Antibody Fv variants against a Pseudomonas DUF1652 domain-containing protein

The target is a DUF1652 domain-containing protein from Pseudomonas: MISLLELRHIIETAFLPTQCVCTIDADNRLMVQLINPVTQVEELTVAGIDPVDLSSSRAIAKFVVEIKEEARLRRDASVRSYRRG

The starting Fv, numbered sequentially along each chain: VH: QVQLVQSGAEVKKPGASVKVSCKASGYTFSLSYVNWMRQAPGQGLEWMGWIKEDNGETTYADKFQGRVTFTLDTSISTAYMELSRLRSDDTAVYYCARQSRILSDLAYWGQGTLVTVSS VL: DVVMTQSPLSLPVTLGQPASISCRSSQSLVDDDGVSYLHWYLQKPGQSPQLLIYLASKRQSGVPDRFSGSGSGTDFTLKISRVEAEDVGVYYCMQSKQYPLTFGQGTKLEIK

The two are predicted to dock like this:
């Protein structure tokens, strides 16, 4: 089992070059924030992550893929903007 | 860009069944859940249940248990909702929506399918 | 089931003025991580609902910054700092902390 700090570092590096801030709360749950490296605007926040669910390399990789897909979908939607809707 | 395109409006008699399709495009149809809601004329939104895109596992709201069935055809990225033993108070617009597995919100909705149940 | 109660149900607003919509839940929507599983939607006339705010306070991409959400636990507020004509429609809160997913009754925003 990797440590919570090791898990945090793995997650933060998995999204490069996109800036990722991964924080750990008092209950040892993770929050992942993706930040646009140019605008410094927060693009996506995922919270309530139980590290038990991220206990293998395969589980971590799946988690990263899910977050990357969600970020892409929401970024693409913002190009079409609220005003046209 | 994400799209959920639903089948067209239906007119049904009481006692019949209806099957609404929801074709997804623009995202990986295995990483999220398809949720079904309905909205009766002039009223609010009511959740009917969901189906997992990866394995077809379903959950139905208690009100619809035994009358509703959700299915998938993953070869065409399509979800289906079938409601049986229709009655006049099932008249509503039916929506599919993609539920984010990681955020739990419903960010992307189909255009809606009007189902009218009348004698 | 978690009951979601919105107020007001009808909200006439003058263009350019602020608007505020309240949503209260019958049970806490916050879990152990302090995150509130509450989302705000706008249904414009003749359209499907569209997401404005997720997780109580996070603005969906492409939503104007005049929209903001706040609150935690059981009491939540959606604010529009300066109402524009395109903001007309019915606003819903929705909770996703537990199933069934439940919506507020809706708040109809109109320009007076």
């Amino acid at each position: 089992m990797i440590s919570l700090l090791e898990l945090r570092h793995i997650i933060e590096t998995a999204f490069l070059p996109t800036q990722c801030v991964c924080t750990i709360d008092a209950d040892n749950r993770l929050m992942v924030q993706l930040i646009n490296p140019v605008t410094q605007v927060e693009e996506l926040t995922v919270a309530g992550i139980d590290p038990v669910d991220l206990s293998s390399s395969r589980a971590i990789a799946k988690f990263v893929v899910e977050i990357k897909e969600e970020a892409r979908l929401r970024r693409d939607a913002s190009v079409r903007s609220y005003r046209r809707g | 860009q994400v799209q959920l395109v639903q089948s067209g409006a239906e007119v049904k008699k009481p006692g019949a069944s209806v099957k609404v399709s929801c074709k997804a495009s623009g995202y990986t149809f295995s990483l999220s859940y398809v949720n079904w809601m309905r909205q009766a004329p002039g009223q609010g939104l009511e959740w009917m249940g969901w189906i997992k895109e990866d394995n077809g596992e379903t959950t139905y709201a208690d009100k619809f248990q035994g009358r509703v069935t959700f299915t998938l055809d993953t070869s065409i990225s399509t979800a289906y909702m079938e409601l049986s033993r229709l009655r006049s108070d099932d008249t509503a617009v039916y929506y599919c929506a993609r539920q984010s597995r990681i955020l739990s919100d419903l960010a992307y909705w189909g255009q809606g399918t009007l189902v009218t149940v009348s004698s | 089931d978690v009951v979601m109660t919105q107020s007001p149900l009808s909200l006439p607003v003058t263009l350019g003025q602020p608007a505020s919509i309240s949503c209260r839940s019958s049970q806490s929507l916050v879990d152990d991580d302090g995150v509130s599983y509450l989302h705000w939607y706008l249904q414009k006339p003749g359209q499907s609902p569209q997401l404005l705010i997720y997780l109580a306070s996070k603005r969906q991409s492409g939503v104007p910054d005049r929209f903001s959400g706040s609150g935690s636990g059981t009491d939540f507020t959606l604010k529009i700092s300066r109402v524009e004509a395109e903001d007309v429609g019915v606003y819903y809160c929705m909770q996703s902390k537990q199933y069934p997913l439940t919506f507020g009754q809706g708040t109809k925003l109109e320009i007076k």

All structures are computed, and so is every verdict on whether a mutation strengthens, weakens or maintains binding; nothing is measured.

1. Light D32→S changes a CDR-L1 aspartate that only grazes target D25 and D27. The modelled interface is about as good as before, so the starting design remains the parent. The serine hydrogen bonds to target R29, while light S61 loses its contact with target S78. Removing this charge alone apparently makes little difference.

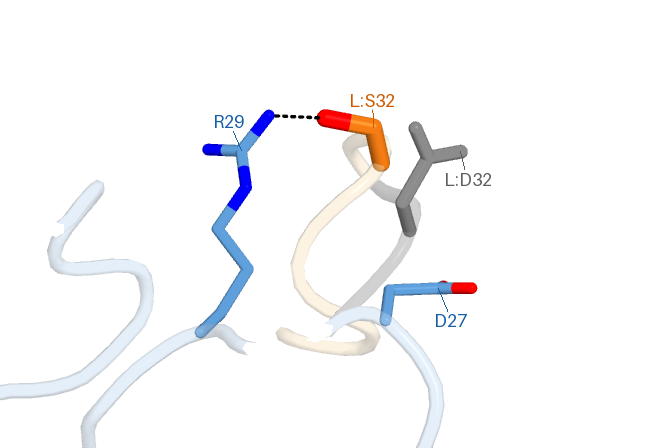
Light D32→S, with the old side chain in gray, the new one in orange, and target D27 and R29 in blue. The close-ups each come from a single predicted structure, whose polar contacts are dashed; the text goes by what most predictions agree on, which may be fewer bonds.

2. Light K58→F replaces a CDR-L2 lysine that forms a salt bridge with target E42. By the model, binding is about equally likely, and the parent stays. The phenylalanine rests against target T45, and light Y54 gains a hydrogen bond to that residue's backbone, which may compensate for the lost ion pair.

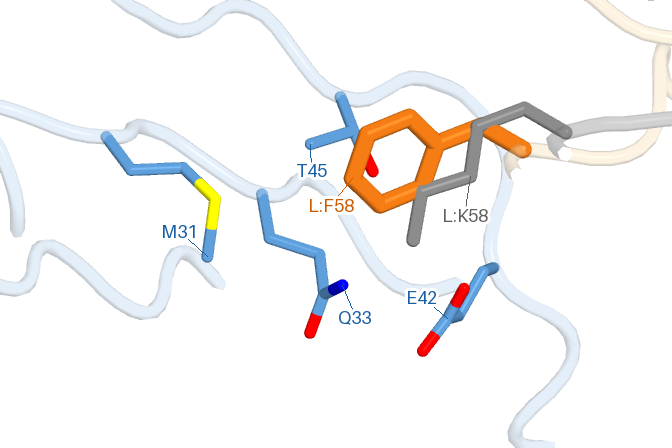
Light K58→F with target M31, Q33, E42 and T45.

3. Heavy R98→Q alters the arginine at the base of CDR-H3, which pairs with target E70. The modelled interface deteriorates, and the mutation is dropped. The mutant has no reliably predicted pose, but a neutral, shorter glutamine cannot reproduce the salt bridge, and that is the likely cost.

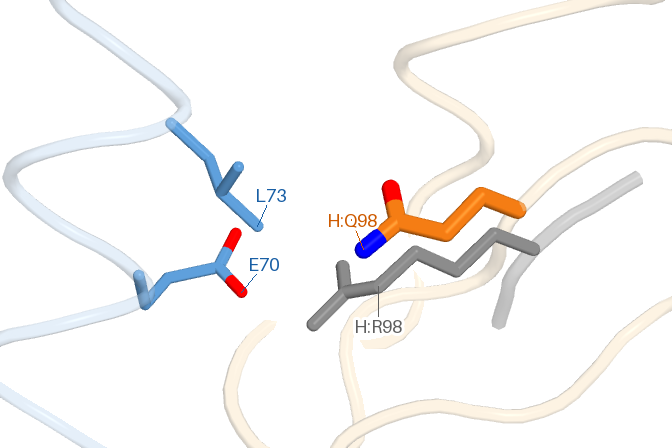
Heavy R98→Q with target E70 and L73.

4. Heavy R98→V comes with light Q60→W. In the parent, the arginine pairs with target E70 and the CDR-L2 glutamine hydrogen bonds to target R74. This mutant is less likely to bind, by the model, and its placement is uncertain. Losing the arginine could be explanation enough, given mutant 3, so the tryptophan's own effect is unknown.

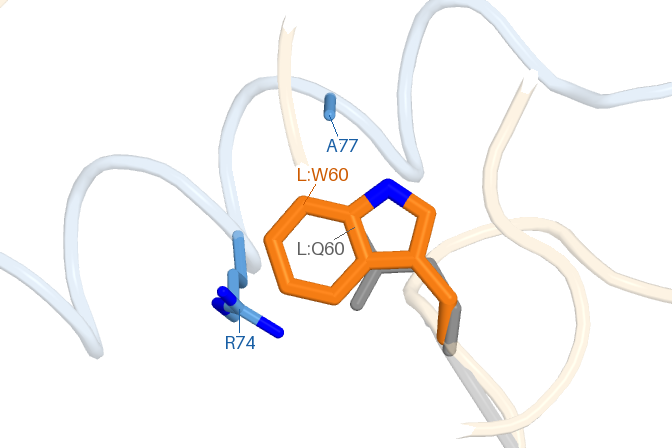
Light Q60→W, laid onto the parent's pose, with target R74 and A77.

5. Heavy L31→F enlarges a CDR-H1 leucine lying against target E66 and E69. The modelled interface holds roughly level, and the leucine is retained. The ring reaches target K62, V65 and E66, while heavy T28 loses a hydrogen bond to target E69. Extra hydrophobic bulk seems to offer no net benefit on this charged helix.

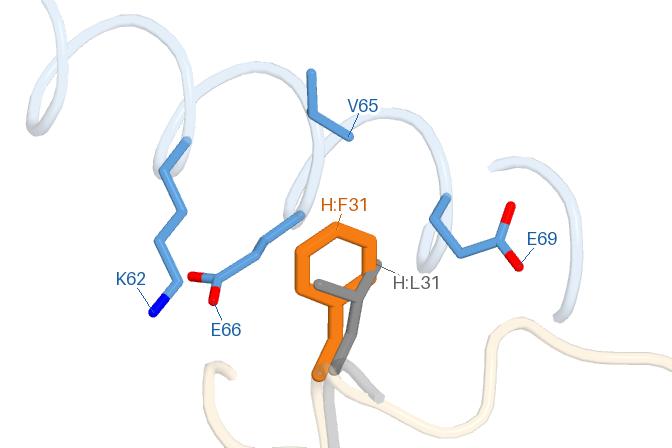
Heavy L31→F with target K62, V65, E66 and E69.

6. Heavy L103→Q swaps out a CDR-H3 leucine that contacts target L44 and R74. The modelled interface improves, and this mutant becomes the parent. The glutamine hydrogen bonds to the backbone of target T45, and heavy S100 comes against target E70, although heavy G26 and T28 lose their hydrogen bonds to the target. The amide probably helps by satisfying a backbone group on the target's strand, which leucine cannot do.

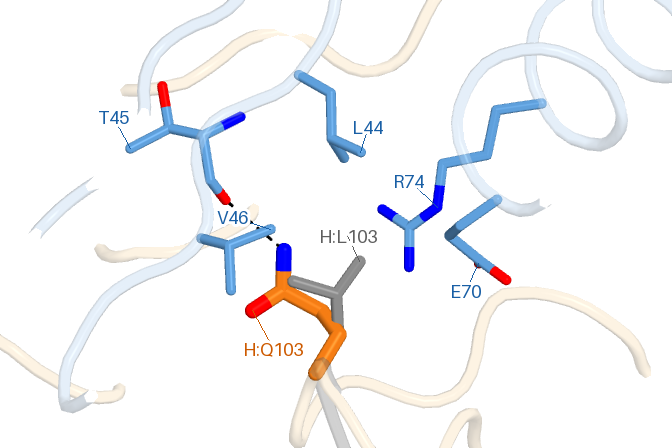
Heavy L103→Q with target L44, T45, V46, E70 and R74.

7. Heavy D105→P replaces the CDR-H3 aspartate that forms a salt bridge with target R74. By the model, binding becomes far less likely. No dependable complex emerges. Proline removes the charge and also restricts the backbone, so the damage could come from the lost ion pair, a distorted loop or both.

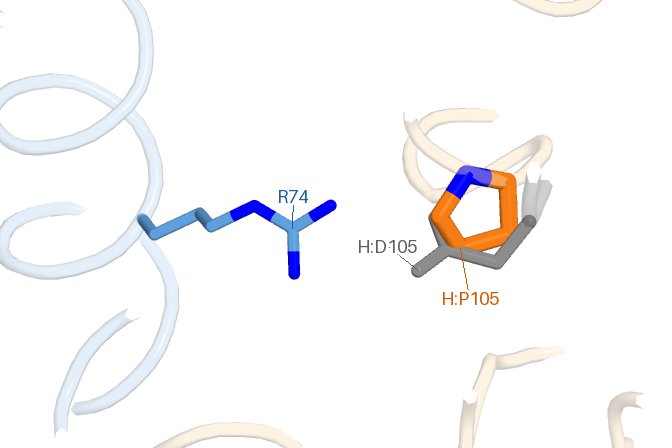
Heavy D105→P with target R74.

8. Heavy R101→H and heavy Q103→P change CDR-H3 together. The arginine pairs with target E66 while sitting near the like-charged target K62, and the glutamine bonds to the backbone of target T45. The modelled interface deteriorates sharply, leaving no trustworthy pose. Histidine is mostly neutral and proline has no side-chain amide, so these polar links are probably lost, but the blame cannot be apportioned.

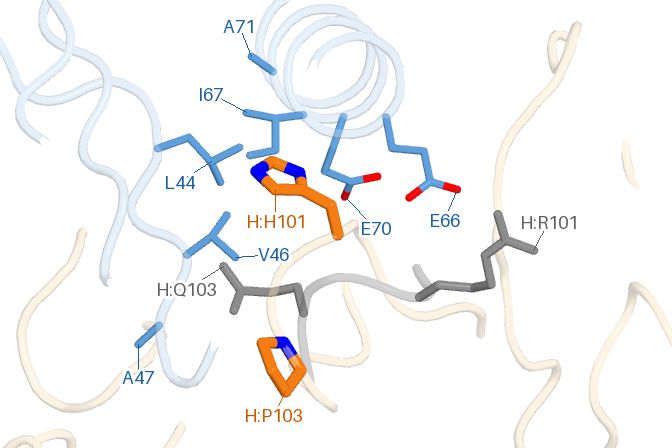
Heavy R101→H and Q103→P, laid onto the parent's pose, with target L44, V46, E66, I67 and E70.

9. Heavy S100→N is combined with light Y54→W. The CDR-H3 serine touches target E70, and the framework tyrosine lies against target T45 and hydrogen bonds to its backbone. The model rates this mutant much less likely to bind and cannot settle on a placement. Both side chains grow, so crowding is plausible, as is a cost from losing the tyrosine hydroxyl.

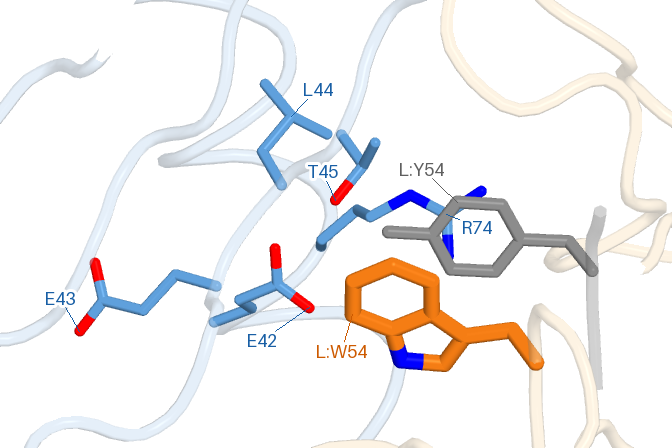
Light Y54→W with target E42, E43, L44, T45 and R74.

10. Light S61→N changes a CDR-L2 serine in only faint contact with target E43, R74 and S78. The modelled interface is essentially unchanged in quality, and the parent is kept. The asparagine meets target E43 and bonds to its backbone, while its own backbone bonds to target S78. These bonds may do little more than replace bonds to water.

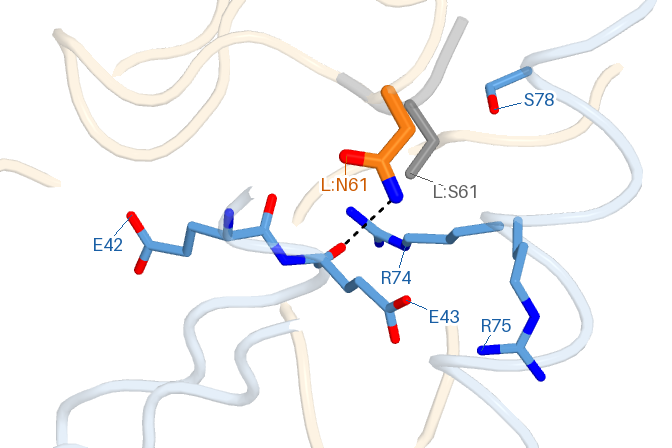
Light S61→N with target E42, E43, R74, R75 and S78.

11. Heavy S100→R puts a long, positive side chain where serine sits against target E70. The result is a large deterioration of the modelled interface, with no credible pose to inspect. A nearby glutamate might seem to invite an arginine, but there may be too little room, and heavy R98 already pairs with it.

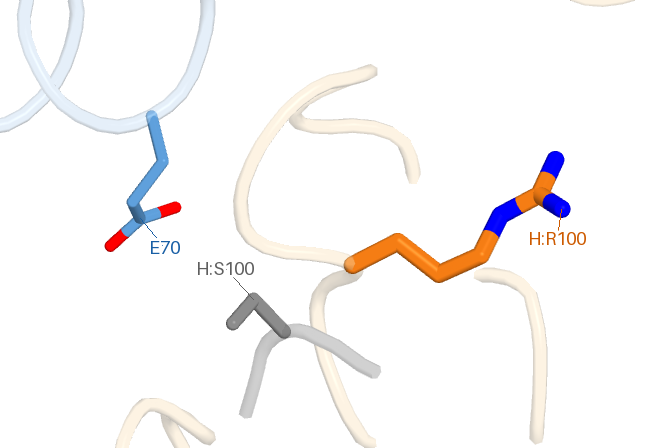
Heavy S100→R with target E70.

12. Light Y54→I and light K58→N replace residues that both lean on target T45. The tyrosine also bonds to its backbone, and the lysine pairs with target E42. Binding is far less likely, by the model, and the mutant's contacts cannot be read with confidence. Since light position 58 tolerates phenylalanine in mutant 2, losing the tyrosine is the stronger suspect, though this pair does not isolate it.

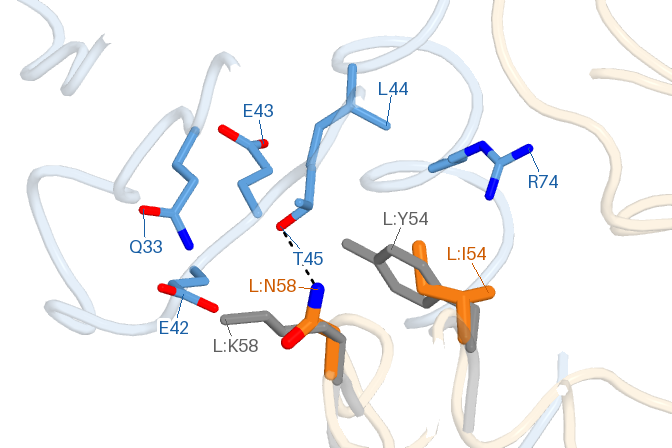
Light Y54→I and K58→N with target Q33, E42, E43, L44, T45 and R74.

13. Light D32→S and light D33→Q neutralize neighbouring CDR-L1 aspartates. In the parent, light D32 lies against target D27, while light D33 lies against target D25 and bonds to the backbone of target G48. This mutant is more likely to bind, by the model, and becomes the parent, with both mutations joining heavy Q103. The serine hydrogen bonds to target D25 and D27, and the glutamine to the backbones of target T23 and R29. Trading repulsion for hydrogen bonds is the likely benefit, even though light D31 now sits near target D25. The serine alone is neutral in mutant 1, which points toward position 33 or the combination, although that comparison uses a different parent.

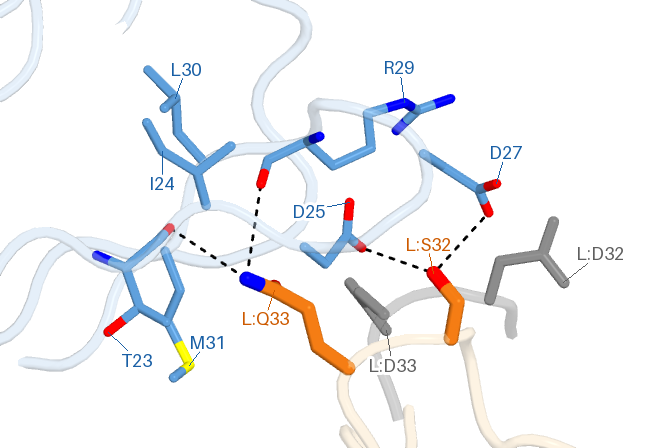
Light D32→S and D33→Q with target T23, D25, D27 and R29.

14. Light Q33→E puts a charge on the side chain that rests on target D25 and bonds to the backbones of target T23 and R29. The modelled interface deteriorates, so glutamine stays. Glutamate still touches target D25, now acid against acid, and the backbone bonds disappear. Since the side chains are nearly the same shape, the difference probably lies in charge and in the amide's ability to donate hydrogen bonds.

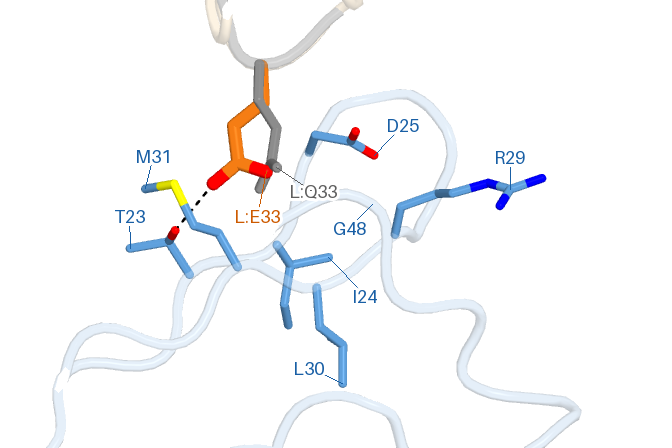
Light Q33→E with target T23, D25, R29 and G48.

15. Light L55→A trims a CDR-L2 leucine that presses against target T45. By the model, the mutant is much less likely to bind. Alanine makes no consistent contact with the target, and neighbouring light Y54 also loses its packing against target T45. The leucine probably both covers the strand and helps position the tyrosine.

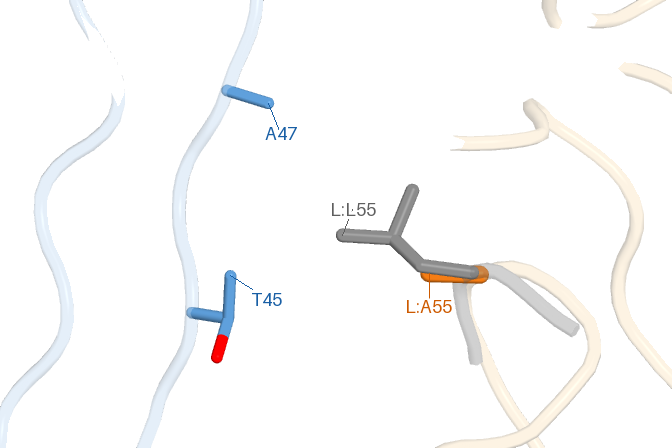
Light L55→A with target T45 and A47.

16. Light Y54→F removes just the hydroxyl from the tyrosine that contacts target T45 and bonds to its backbone. The modelled interface deteriorates severely. The remaining ring only brushes target E43 and T45, and heavy Q103 loses contact with target R74. The hydroxyl's bond appears to anchor this region, which would also fit the tryptophan and isoleucine in mutants 9 and 12.

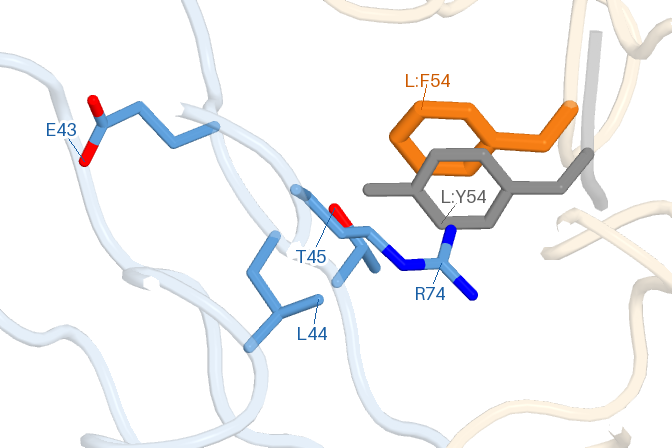
Light Y54→F with target E43, L44, T45 and R74.

17. Heavy L31→N replaces the CDR-H1 leucine, which in this parent only skims target E66. The modelled interface improves, and the mutation is carried forward. Asparagine makes similarly slight contact with target E66. Elsewhere, light L42 gains contact with target Y82 and some peripheral contacts vanish, so the contacts do not clearly explain the gain. A polar residue may simply suit this charged edge better than leucine or phenylalanine.

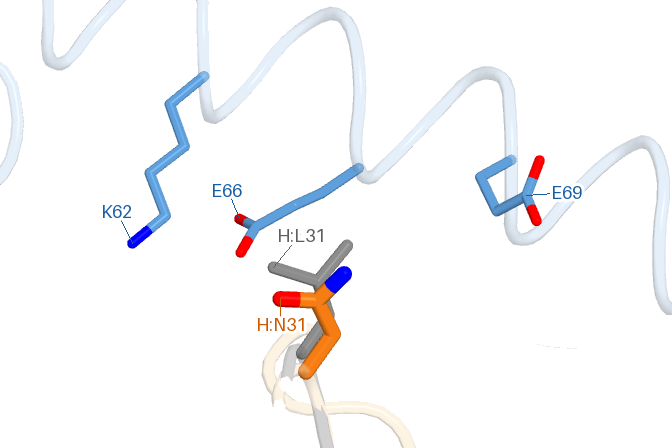
Heavy L31→N with target K62, E66 and E69.

The best design overall is mutant 17, which carries heavy L31→N and L103→Q with light D32→S and D33→Q. By the model, it is far more likely to bind than the starting Fv, and its interface is predicted with confidence.

Its sequence is: VH: QVQLVQSGAEVKKPGASVKVSCKASGYTFSNSYVNWMRQAPGQGLEWMGWIKEDNGETTYADKFQGRVTFTLDTSISTAYMELSRLRSDDTAVYYCARQSRIQSDLAYWGQGTLVTVSS VL: DVVMTQSPLSLPVTLGQPASISCRSSQSLVDSQGVSYLHWYLQKPGQSPQLLIYLASKRQSGVPDRFSGSGSGTDFTLKISRVEAEDVGVYYCMQSKQYPLTFGQGTKLEIK

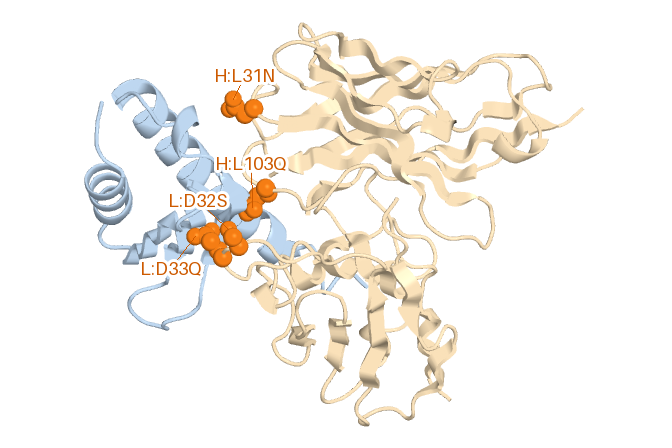
The whole final complex, with the target in pale blue, the binder in pale orange and the side chains that differ from the start as orange spheres.

Against the target's helical face, the predictions favor complementary charges on CDR-H3: heavy R98 for target E70, heavy R101 for target E66, and heavy D105 for target R74. The evidence is cleanest for heavy R98, since the others are tested only in a double mutant or with proline. Heavy position 100 appears to need a small residue such as serine. Heavy I102 supplies hydrophobic contact with target V46, F63 and I67, though no mutant tests it.

At the strand around target T45, the predictions favor hydrogen bonds to the backbone from heavy Q103 and light Y54, supported by the bulk of light L55. Near target D25 and D27 they favor neutral hydrogen-bonding residues, particularly light Q33 alongside light S32, and at heavy position 31 they prefer asparagine to leucine. Light positions 58 and 61 each tolerate a substitution. A light framework patch including L42, L52, P64 and F67 surrounds target Y82, but its contribution is untested.

The changes to avoid, by the model, are breaking the CDR-H3 salt bridges, introducing proline into that loop, putting a large residue at heavy 100, placing an acid at light 33, shrinking light L55 and removing the hydroxyl of light Y54.